Side-chain replacements in a nanobody against a bacterial HNH endonuclease

The target was a bacterial HNH endonuclease: MAMARHKSRRDFLTGEDFLKAEREKARKLRQTKWWRRKCASGICYYCGRKFKPSELTMDHLIPLAQGGKSVRENLVPACKECNNKKKYLMPWEWDEYLARLKGGTNES

The starting nanobody was: QVQLVESGGGLVQPGGSLRLSCAASGFKFSYYAVNWYRQVPGQGLEWVTSIKGSKGKIYADSVKGRFTVSRDNPKSTVSLQMNSLKPEDTGVYYCMAIDYKSSDDFHWGQGTQVTVSS

Backbone model:
């Protein structure tokens, strides 16, 4: 444990310990009244379409694997379609996808 | 050669401002999310802010409202505007770029010192 530079910068950002801790924070936040209220309208953050609250997932605007954190400003309700497309699209393709749907959404 | 270089650090009084820059070369910068971390000697890295694409920005609670991150993909740079600086903002600031498709493809800068002291 006391090795010099034992905790590489990679471990602080994408290491198992950091990802596990951030996932646990997200799990706890999902159990809160704050998250329940955020899903209550049924509105997907990205596309603006309405779903049953139970159909919305907790999505990290900036994924944990890319250095995002489980903080309230990084957590939005998303439908499965948008969550899936965000995972596979580059940011500029993602921006075009959202613009085609309706524009004016609060994507980030 | 892949490079990520921070600049703009320095000594500033409490309440002052600094603008840090993180300049990238040798990789397709637009394919990377960028993170800012800071470190006080003897302590671990503290996450400060993250930016993905042009619109995805998040901040640590301790800097929210005071710091603003932005990126300029044509110039391959990220900037961190730091306002209303406090002594607890003192530390070495690092930028880190990580590929959208592979978390194993990342680059760290060398760091730039920010000192906030009366």
């Amino acid at each position: 444990m006391a090795m010099a530079r034992h905790k590489s910068r990679r471990d602080f950002l994408t290491g198992e310990d950091f990802l596990k801790a951030e996932r646990e924070k997200a799990r706890k936040l999902r159990q809160t009244k704050w998250w329940r209220r955020k899903c209550a309208s049924g509105i997907c953050y990205y596309c603006g379409r309405k779903f049953k609250p139970s159909e919305l997932t907790m999505d990290h605007l900036i994924p944990l694997a890319q250095g995002g954190k489980s903080v309230r400003e990084n957590l939005v309700p998303a439908c499965k379609e948008c969550n899936n497309k965000k995972k596979y699209l580059m940011p500029w393709e993602w921006d075009e996808y959202l613009a085609r749907l309706k524009g004016g959404t609060n994507e980030s | 050669q892949v490079q990520l270089v921070e600049s703009g650090g320095g000594l500033v009084q409490p309440g002052g401002s600094l603008r840090l820059s993180c300049a990238a070369s040798g990789f397709k910068f637009s394919y990377y999310a960028v993170n800012w971390y800071r470190q006080v000697p003897g302590q671990g890295l503290e996450w400060v802010t993250s930016i993905k694409g042009s619109k995805g920005k998040i901040y640590a609670d301790s800097v929210k409202g005071r710091f603003t991150v932005s990126r300029d993909n044509p110039k391959s740079t990220v900037s961190l505007q730091m306002n209303s600086l406090k002594p607890e903002d003192t530390g070495v600031y690092y930028c880190m770029a990580i590929d959208y498709k592979s978390s194993d493809d990342f680059h760290w800068g060398q760091g730039t010192q920010v000192t906030v002291s009366s």

All structures and binding outcomes here came from computation rather than experiment.

The first candidate carried K52->M in the binder's CDR2 (numbering is sequential along each chain). The starting design had no reliable pose, so the lysine's contacts were unknown. Judged against the start, the predicted hold on the target was firmer. M52 rested against target I62, P63 and Q66, suggesting that an uncharged, flexible chain suited this largely nonpolar patch. This candidate became the running best.

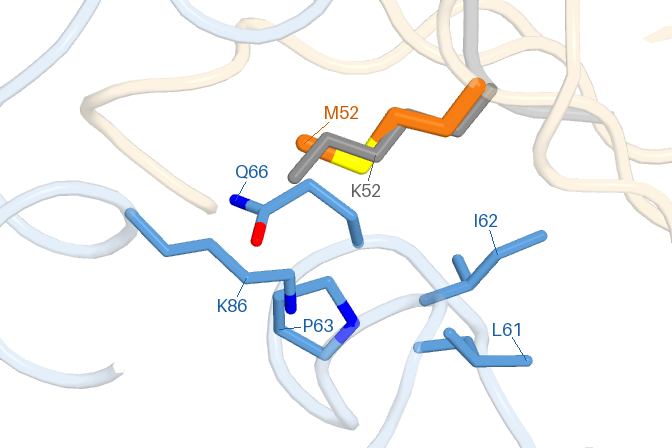
K52->M near target I62, P63 and Q66, with the old side chain gray, the new one orange and target residues blue. Here and below, any dashes link polar atoms that lie close in one sampled model; the description keeps to bonds found in a majority of the models.

M52->V replaced the methionine that lay against target I62, P63 and Q66. With this replacement, affinity was expected to decrease. The binder could no longer be placed reliably, perhaps because short, branched valine lacked the reach to cover the patch. M52 stayed.

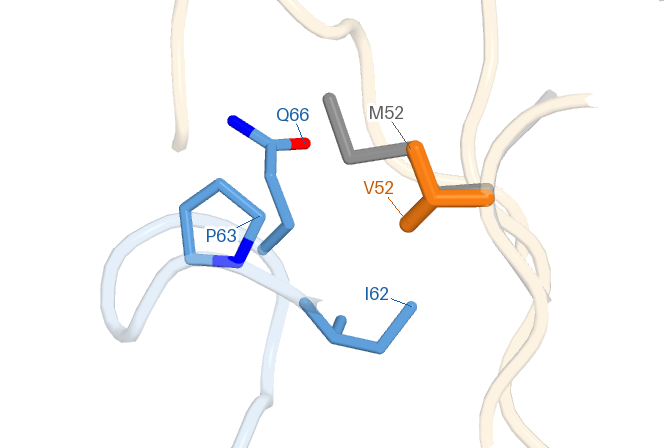
M52->V beside target I62, P63 and Q66.

Y100->N changed a CDR3 tyrosine that contacted target M90 and P91, hydrogen-bonded to the backbone of target K86, and bonded through its own backbone to target Q66. The replacement pushed predicted binding sharply downward. No dependable pose emerged. In this arrangement the binder probably relied on the ring's reach and surface, so Y100 was retained.

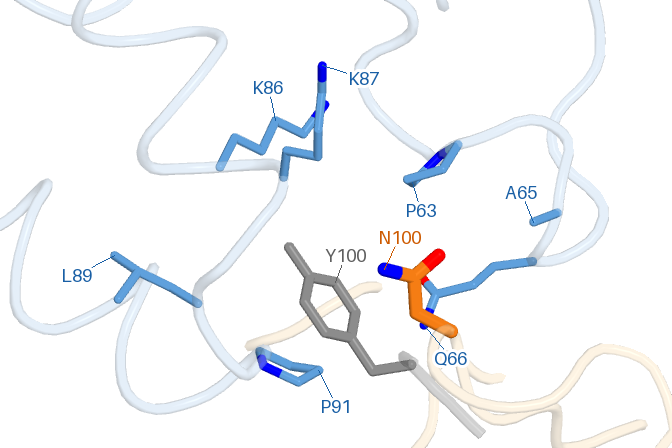
Y100->N with target Q66, K86 and P91.

G53->K put a long, charged side chain on a CDR2 glycine that only grazed target D95. The modelled consequence for complex formation was a large loss. The pose became uncertain despite the nearby opposite charge. The loop may have needed glycine's small size or backbone freedom, and G53 stayed.

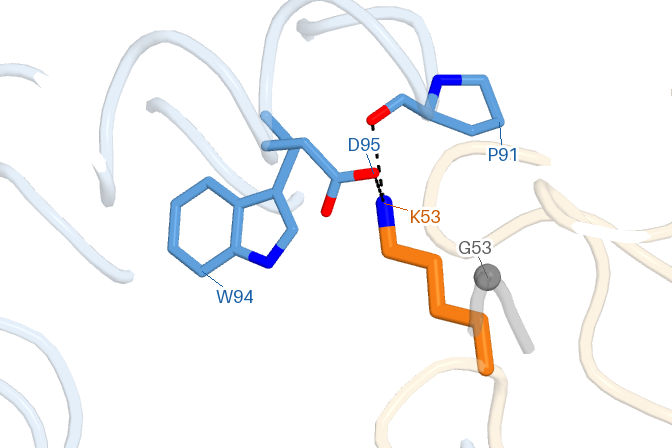
G53->K near target P91, W94 and D95.

K101->P altered a CDR3 lysine that lay against target M90 and hydrogen-bonded to the backbone of target K87 and Y88. Against the running best, the computed hold was far looser, and the candidate was dropped. It had no trustworthy pose. Proline cannot donate hydrogen bonds and restricts the backbone, and either property could have mattered.

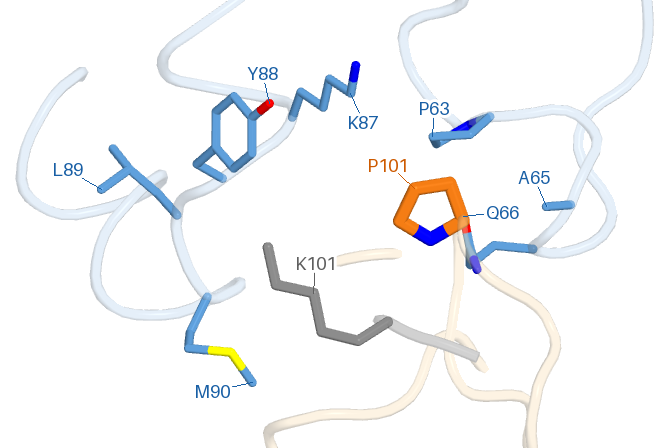
K101->P laid onto the earlier design's pose, near target K87, Y88 and M90.

Y31->K exchanged the CDR1 tyrosine resting on target M90 and W92. Affinity was predicted to fall, and Y31 was kept. No clear binding arrangement remained. A charged chain was presumably a poor substitute for a ring against these hydrophobic residues.

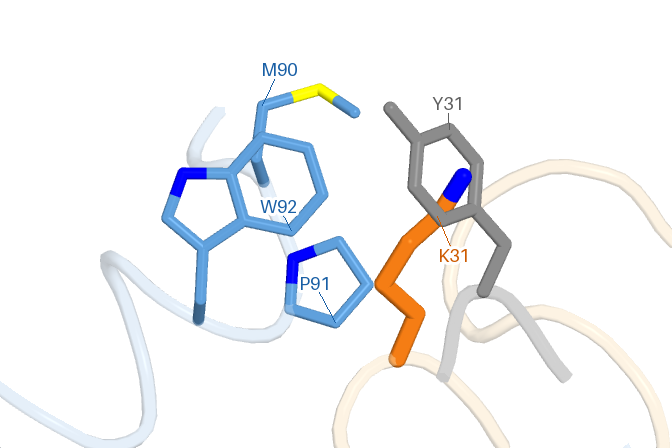
Y31->K beside target M90, P91 and W92.

Y100->W/S103->G changed two CDR3 residues: the tyrosine that engaged target Q66, K86, M90 and P91, and a serine that touched target A65. Together they drove modelled binding steeply down, and neither was kept. The complex had no reliable geometry. Tryptophan lacks tyrosine's hydroxyl and glycine may have loosened the loop, but their effects could not be separated.

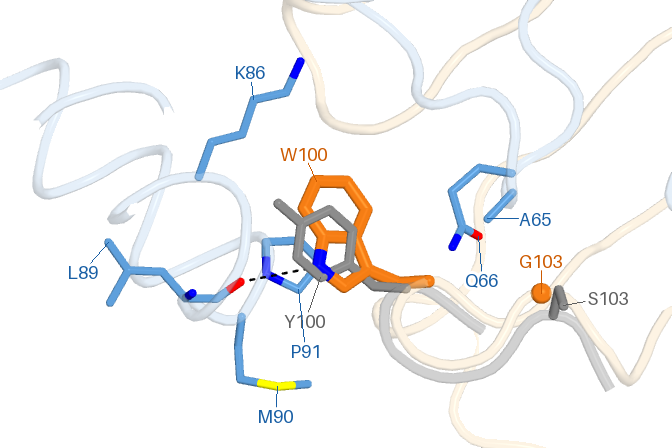
Y100->W/S103->G with target A65, Q66, K86, M90 and P91.

Y31->M/K101->M replaced the ring on target M90 and W92 along with the lysine that reached target K87, Y88 and M90. The computed result was a loss in binding, so the running best stood. No settled pose was found. Hydrophobic character alone apparently did not make up for the ring and the amine, though either replacement could have been responsible.

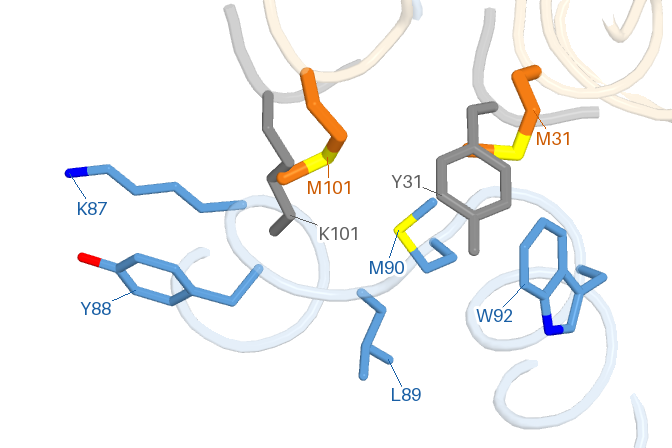
Y31->M/K101->M near target K87, Y88, M90 and W92.

Y59->R changed a CDR2 residue whose backbone hydrogen-bonded to target E73. Compared with the running best, the predicted grip was firmer. R59 kept that bond and added a salt bridge to E73, while binder K64 lost its own bridge to E73 and binder K101 lost its bond to the target Y88 backbone. Arginine was plausibly the better-placed partner for the carboxylate. R59 was carried forward.

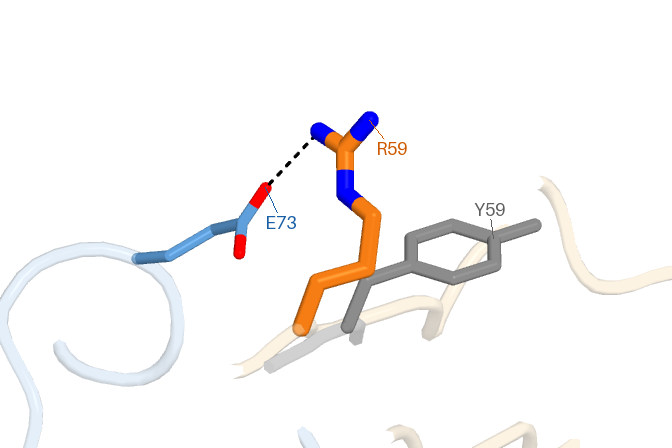
Y59->R beside target E73.

I98->L/F106->M altered two CDR3 residues, the first lying against target Q66 and the second just brushing target T14. With both replacements, affinity was expected to increase. The pose shifted, placing L98 against target F18, A65, Q66 and G67, and M106 against target L13, T14 and F18. Binder A33 gained a backbone hydrogen bond to target Q66 as binder D99 and Y100 lost theirs. Binder N35 and Y100 met target G67 and G15, respectively, and binder K55 moved away from the like charge of target K102. The new side chains probably fitted the hydrophobic surface around F18 better, although neither was tested alone. Both entered the running best.

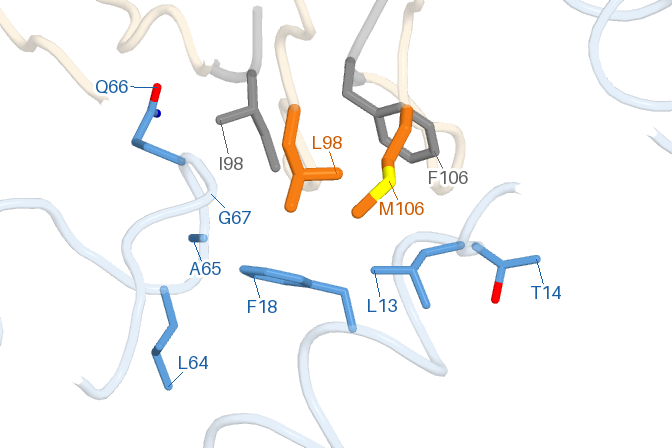
I98->L/F106->M near target L13, T14, F18, A65 and Q66, with the old binder laid onto the new pose.

A33->V/K55->S changed the CDR1 alanine that nestled against target Q66 and bonded to it through the backbone, plus a CDR2 lysine with no steady contact. The pair sent predicted binding far downward and was discarded. In a shifted pose, V33 only skimmed target I62 and Q66, and S55 skimmed target D95 and L98. Binder S54 and Y100 gained contacts, but binder N35 lost its hold on target Q66 and G67, and binder M52 left Q66. Valine's bulk may have pried this cluster apart, though a role for S55 could not be excluded.

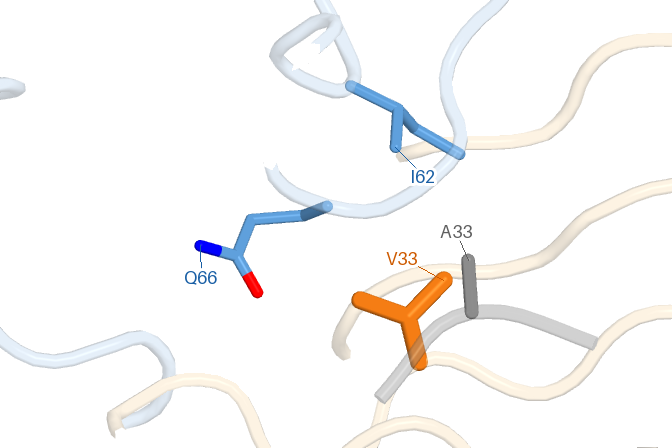
A33->V beside target I62 and Q66.

Y100->K replaced the CDR3 tyrosine, which by now lay on target G15 and L19. It made essentially no difference to modelled complex formation, and the running best was unchanged. K100 made only glancing contact with target A65. The ring seemed dispensable in this pose, unlike in the earlier one, where it had faced target M90 and P91.

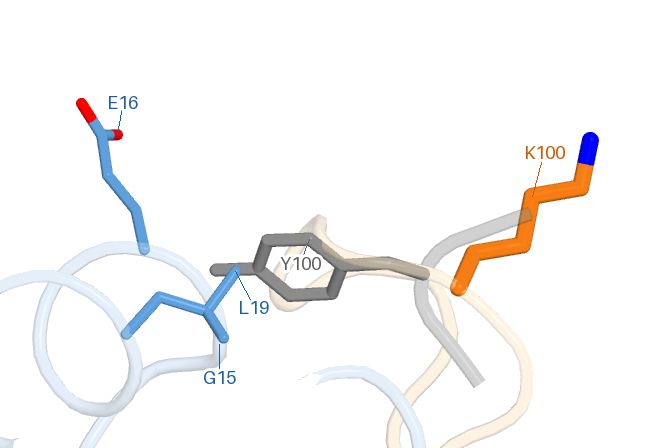
Y100->K near target G15, E16 and L19.

Y32->R/Y100->A changed a CDR1 tyrosine that grazed target Q66 and the CDR3 tyrosine on target G15 and L19. Judged against the running best, the computed hold was firmer. The pose shifted, and A100 settled against target A65 with a backbone-to-backbone hydrogen bond, while R32 still only grazed Q66. A small residue may have let the main chains approach, but the gain could be assigned only to the pair. Both were carried forward.

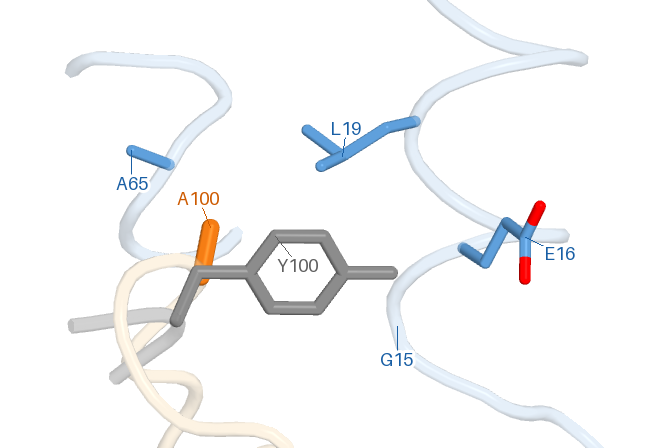
Y100->A with target G15, E16, L19 and A65.

Y31->F/S50->P altered the CDR1 ring, now on target P91 and W92, and a CDR2 serine in faint contact with target I62 and G67. Affinity was predicted to drop greatly, and neither was kept. F31 preserved the ring's contacts and P50 pressed on target I62, but the pose moved. Binder Y37, W47 and I58 picked up target K69, N74 and L61, respectively, while binder R59 lost both links to target E73. Proline may have distorted its strand, although the missing hydroxyl could also have contributed.

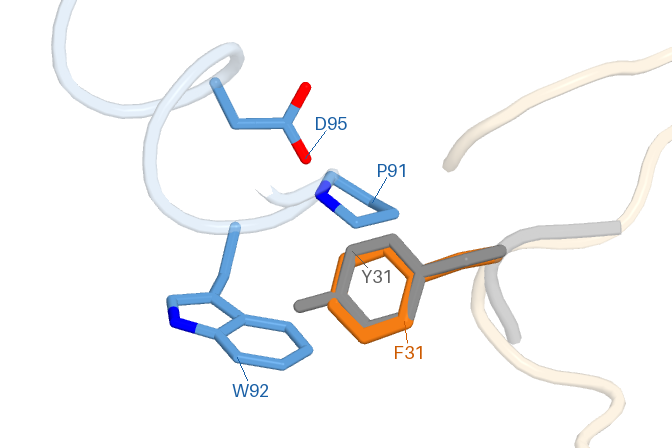
Y31->F beside target P91, W92 and D95.

I58->H/M106->I replaced a CDR2 isoleucine on target I62, E73 and N74 and the CDR3 methionine on target L13, T14 and F18. The pair pushed modelled binding downward and was set aside. H58 kept the old partners, added target K69 and V71, and hydrogen-bonded to the K69 backbone. I106 retained only T14, and binder R59 lost its salt bridge. Those losses apparently outweighed the additions, which included framework contacts with target F12 and L13, but neither replacement could be singled out.

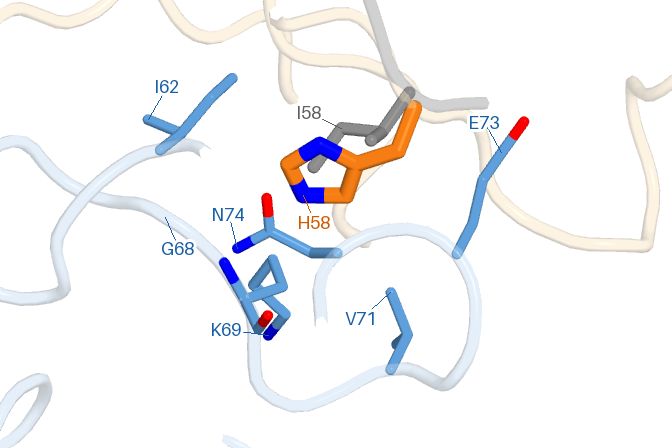
I58->H among target I62, K69, V71, E73 and N74.

D99->F changed a CDR3 aspartate that scarcely reached target A65. Predicted complex formation was about the same, so D99 stayed. F99 was equally peripheral, while binder R32 gained contact with target Q66 and binder M52 lost it. The ring probably found little surface to bury.

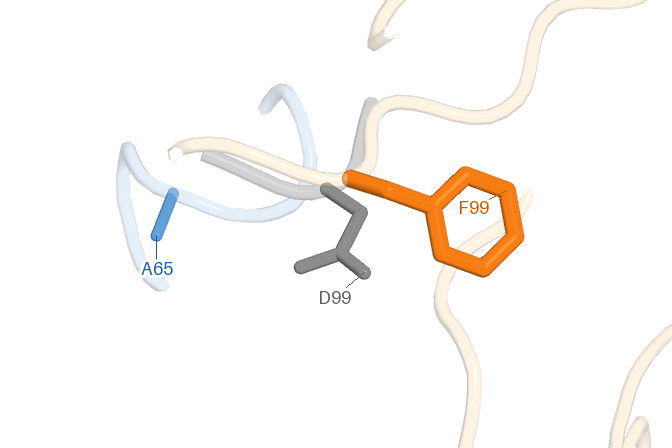
D99->F beside target A65.

The best design overall carried Y32->R/K52->M/Y59->R/I98->L/Y100->A/F106->M. It had a confidently modelled interface and was predicted to bind far better than the start. Its sequence was: QVQLVESGGGLVQPGGSLRLSCAASGFKFSYRAVNWYRQVPGQGLEWVTSIMGSKGKIRADSVKGRFTVSRDNPKSTVSLQMNSLKPEDTGVYYCMALDAKSSDDMHWGQGTQVTVSS

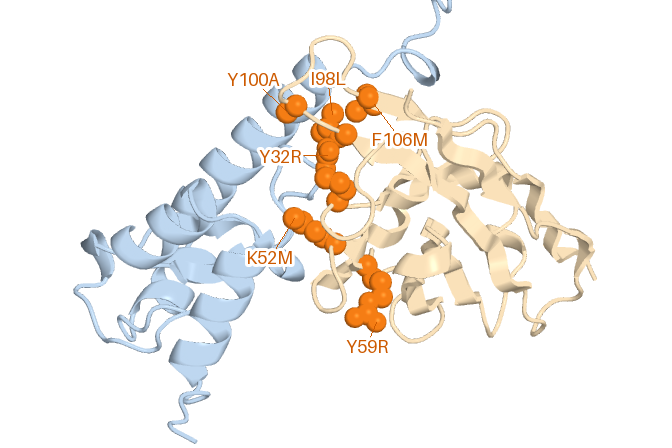
The whole final complex, with the target pale blue, the binder pale orange and side chains that differ from the start as orange spheres.

The predictions favored a binder built around the target loop from I62 to G67. Binder M52 and L98 covered it with unbulky but far-reaching nonpolar chains, while A33, N35 and A100 supplied hydrogen bonds involving the backbone. Around that core, the favored design had a tyrosine at binder position 31 on target P91 and W92, an arginine at 59 paired with target E73, and a flexible methionine at 106 across target L13, T14 and F18. Binder W47 covered target K69 and V71, and binder I58 lay on target I62, E73 and N74. Binder K55 ended up near target K102 again, a possible remaining repulsion.

The predictions disfavored lysine or valine at binder position 52 and, in the early pose, lysine at 31 or 53, asparagine at 100 and proline at 101. Valine at 33, proline at 50 and isoleucine at 106 were suspect, though each was tried only in a pair. Position 99 tolerated a large ring, and the needs of position 100 depended on the pose. Candidates that gained outlying contacts while disrupting the cluster around target Q66 or giving up the salt bridge to target E73 were predicted to bind less well.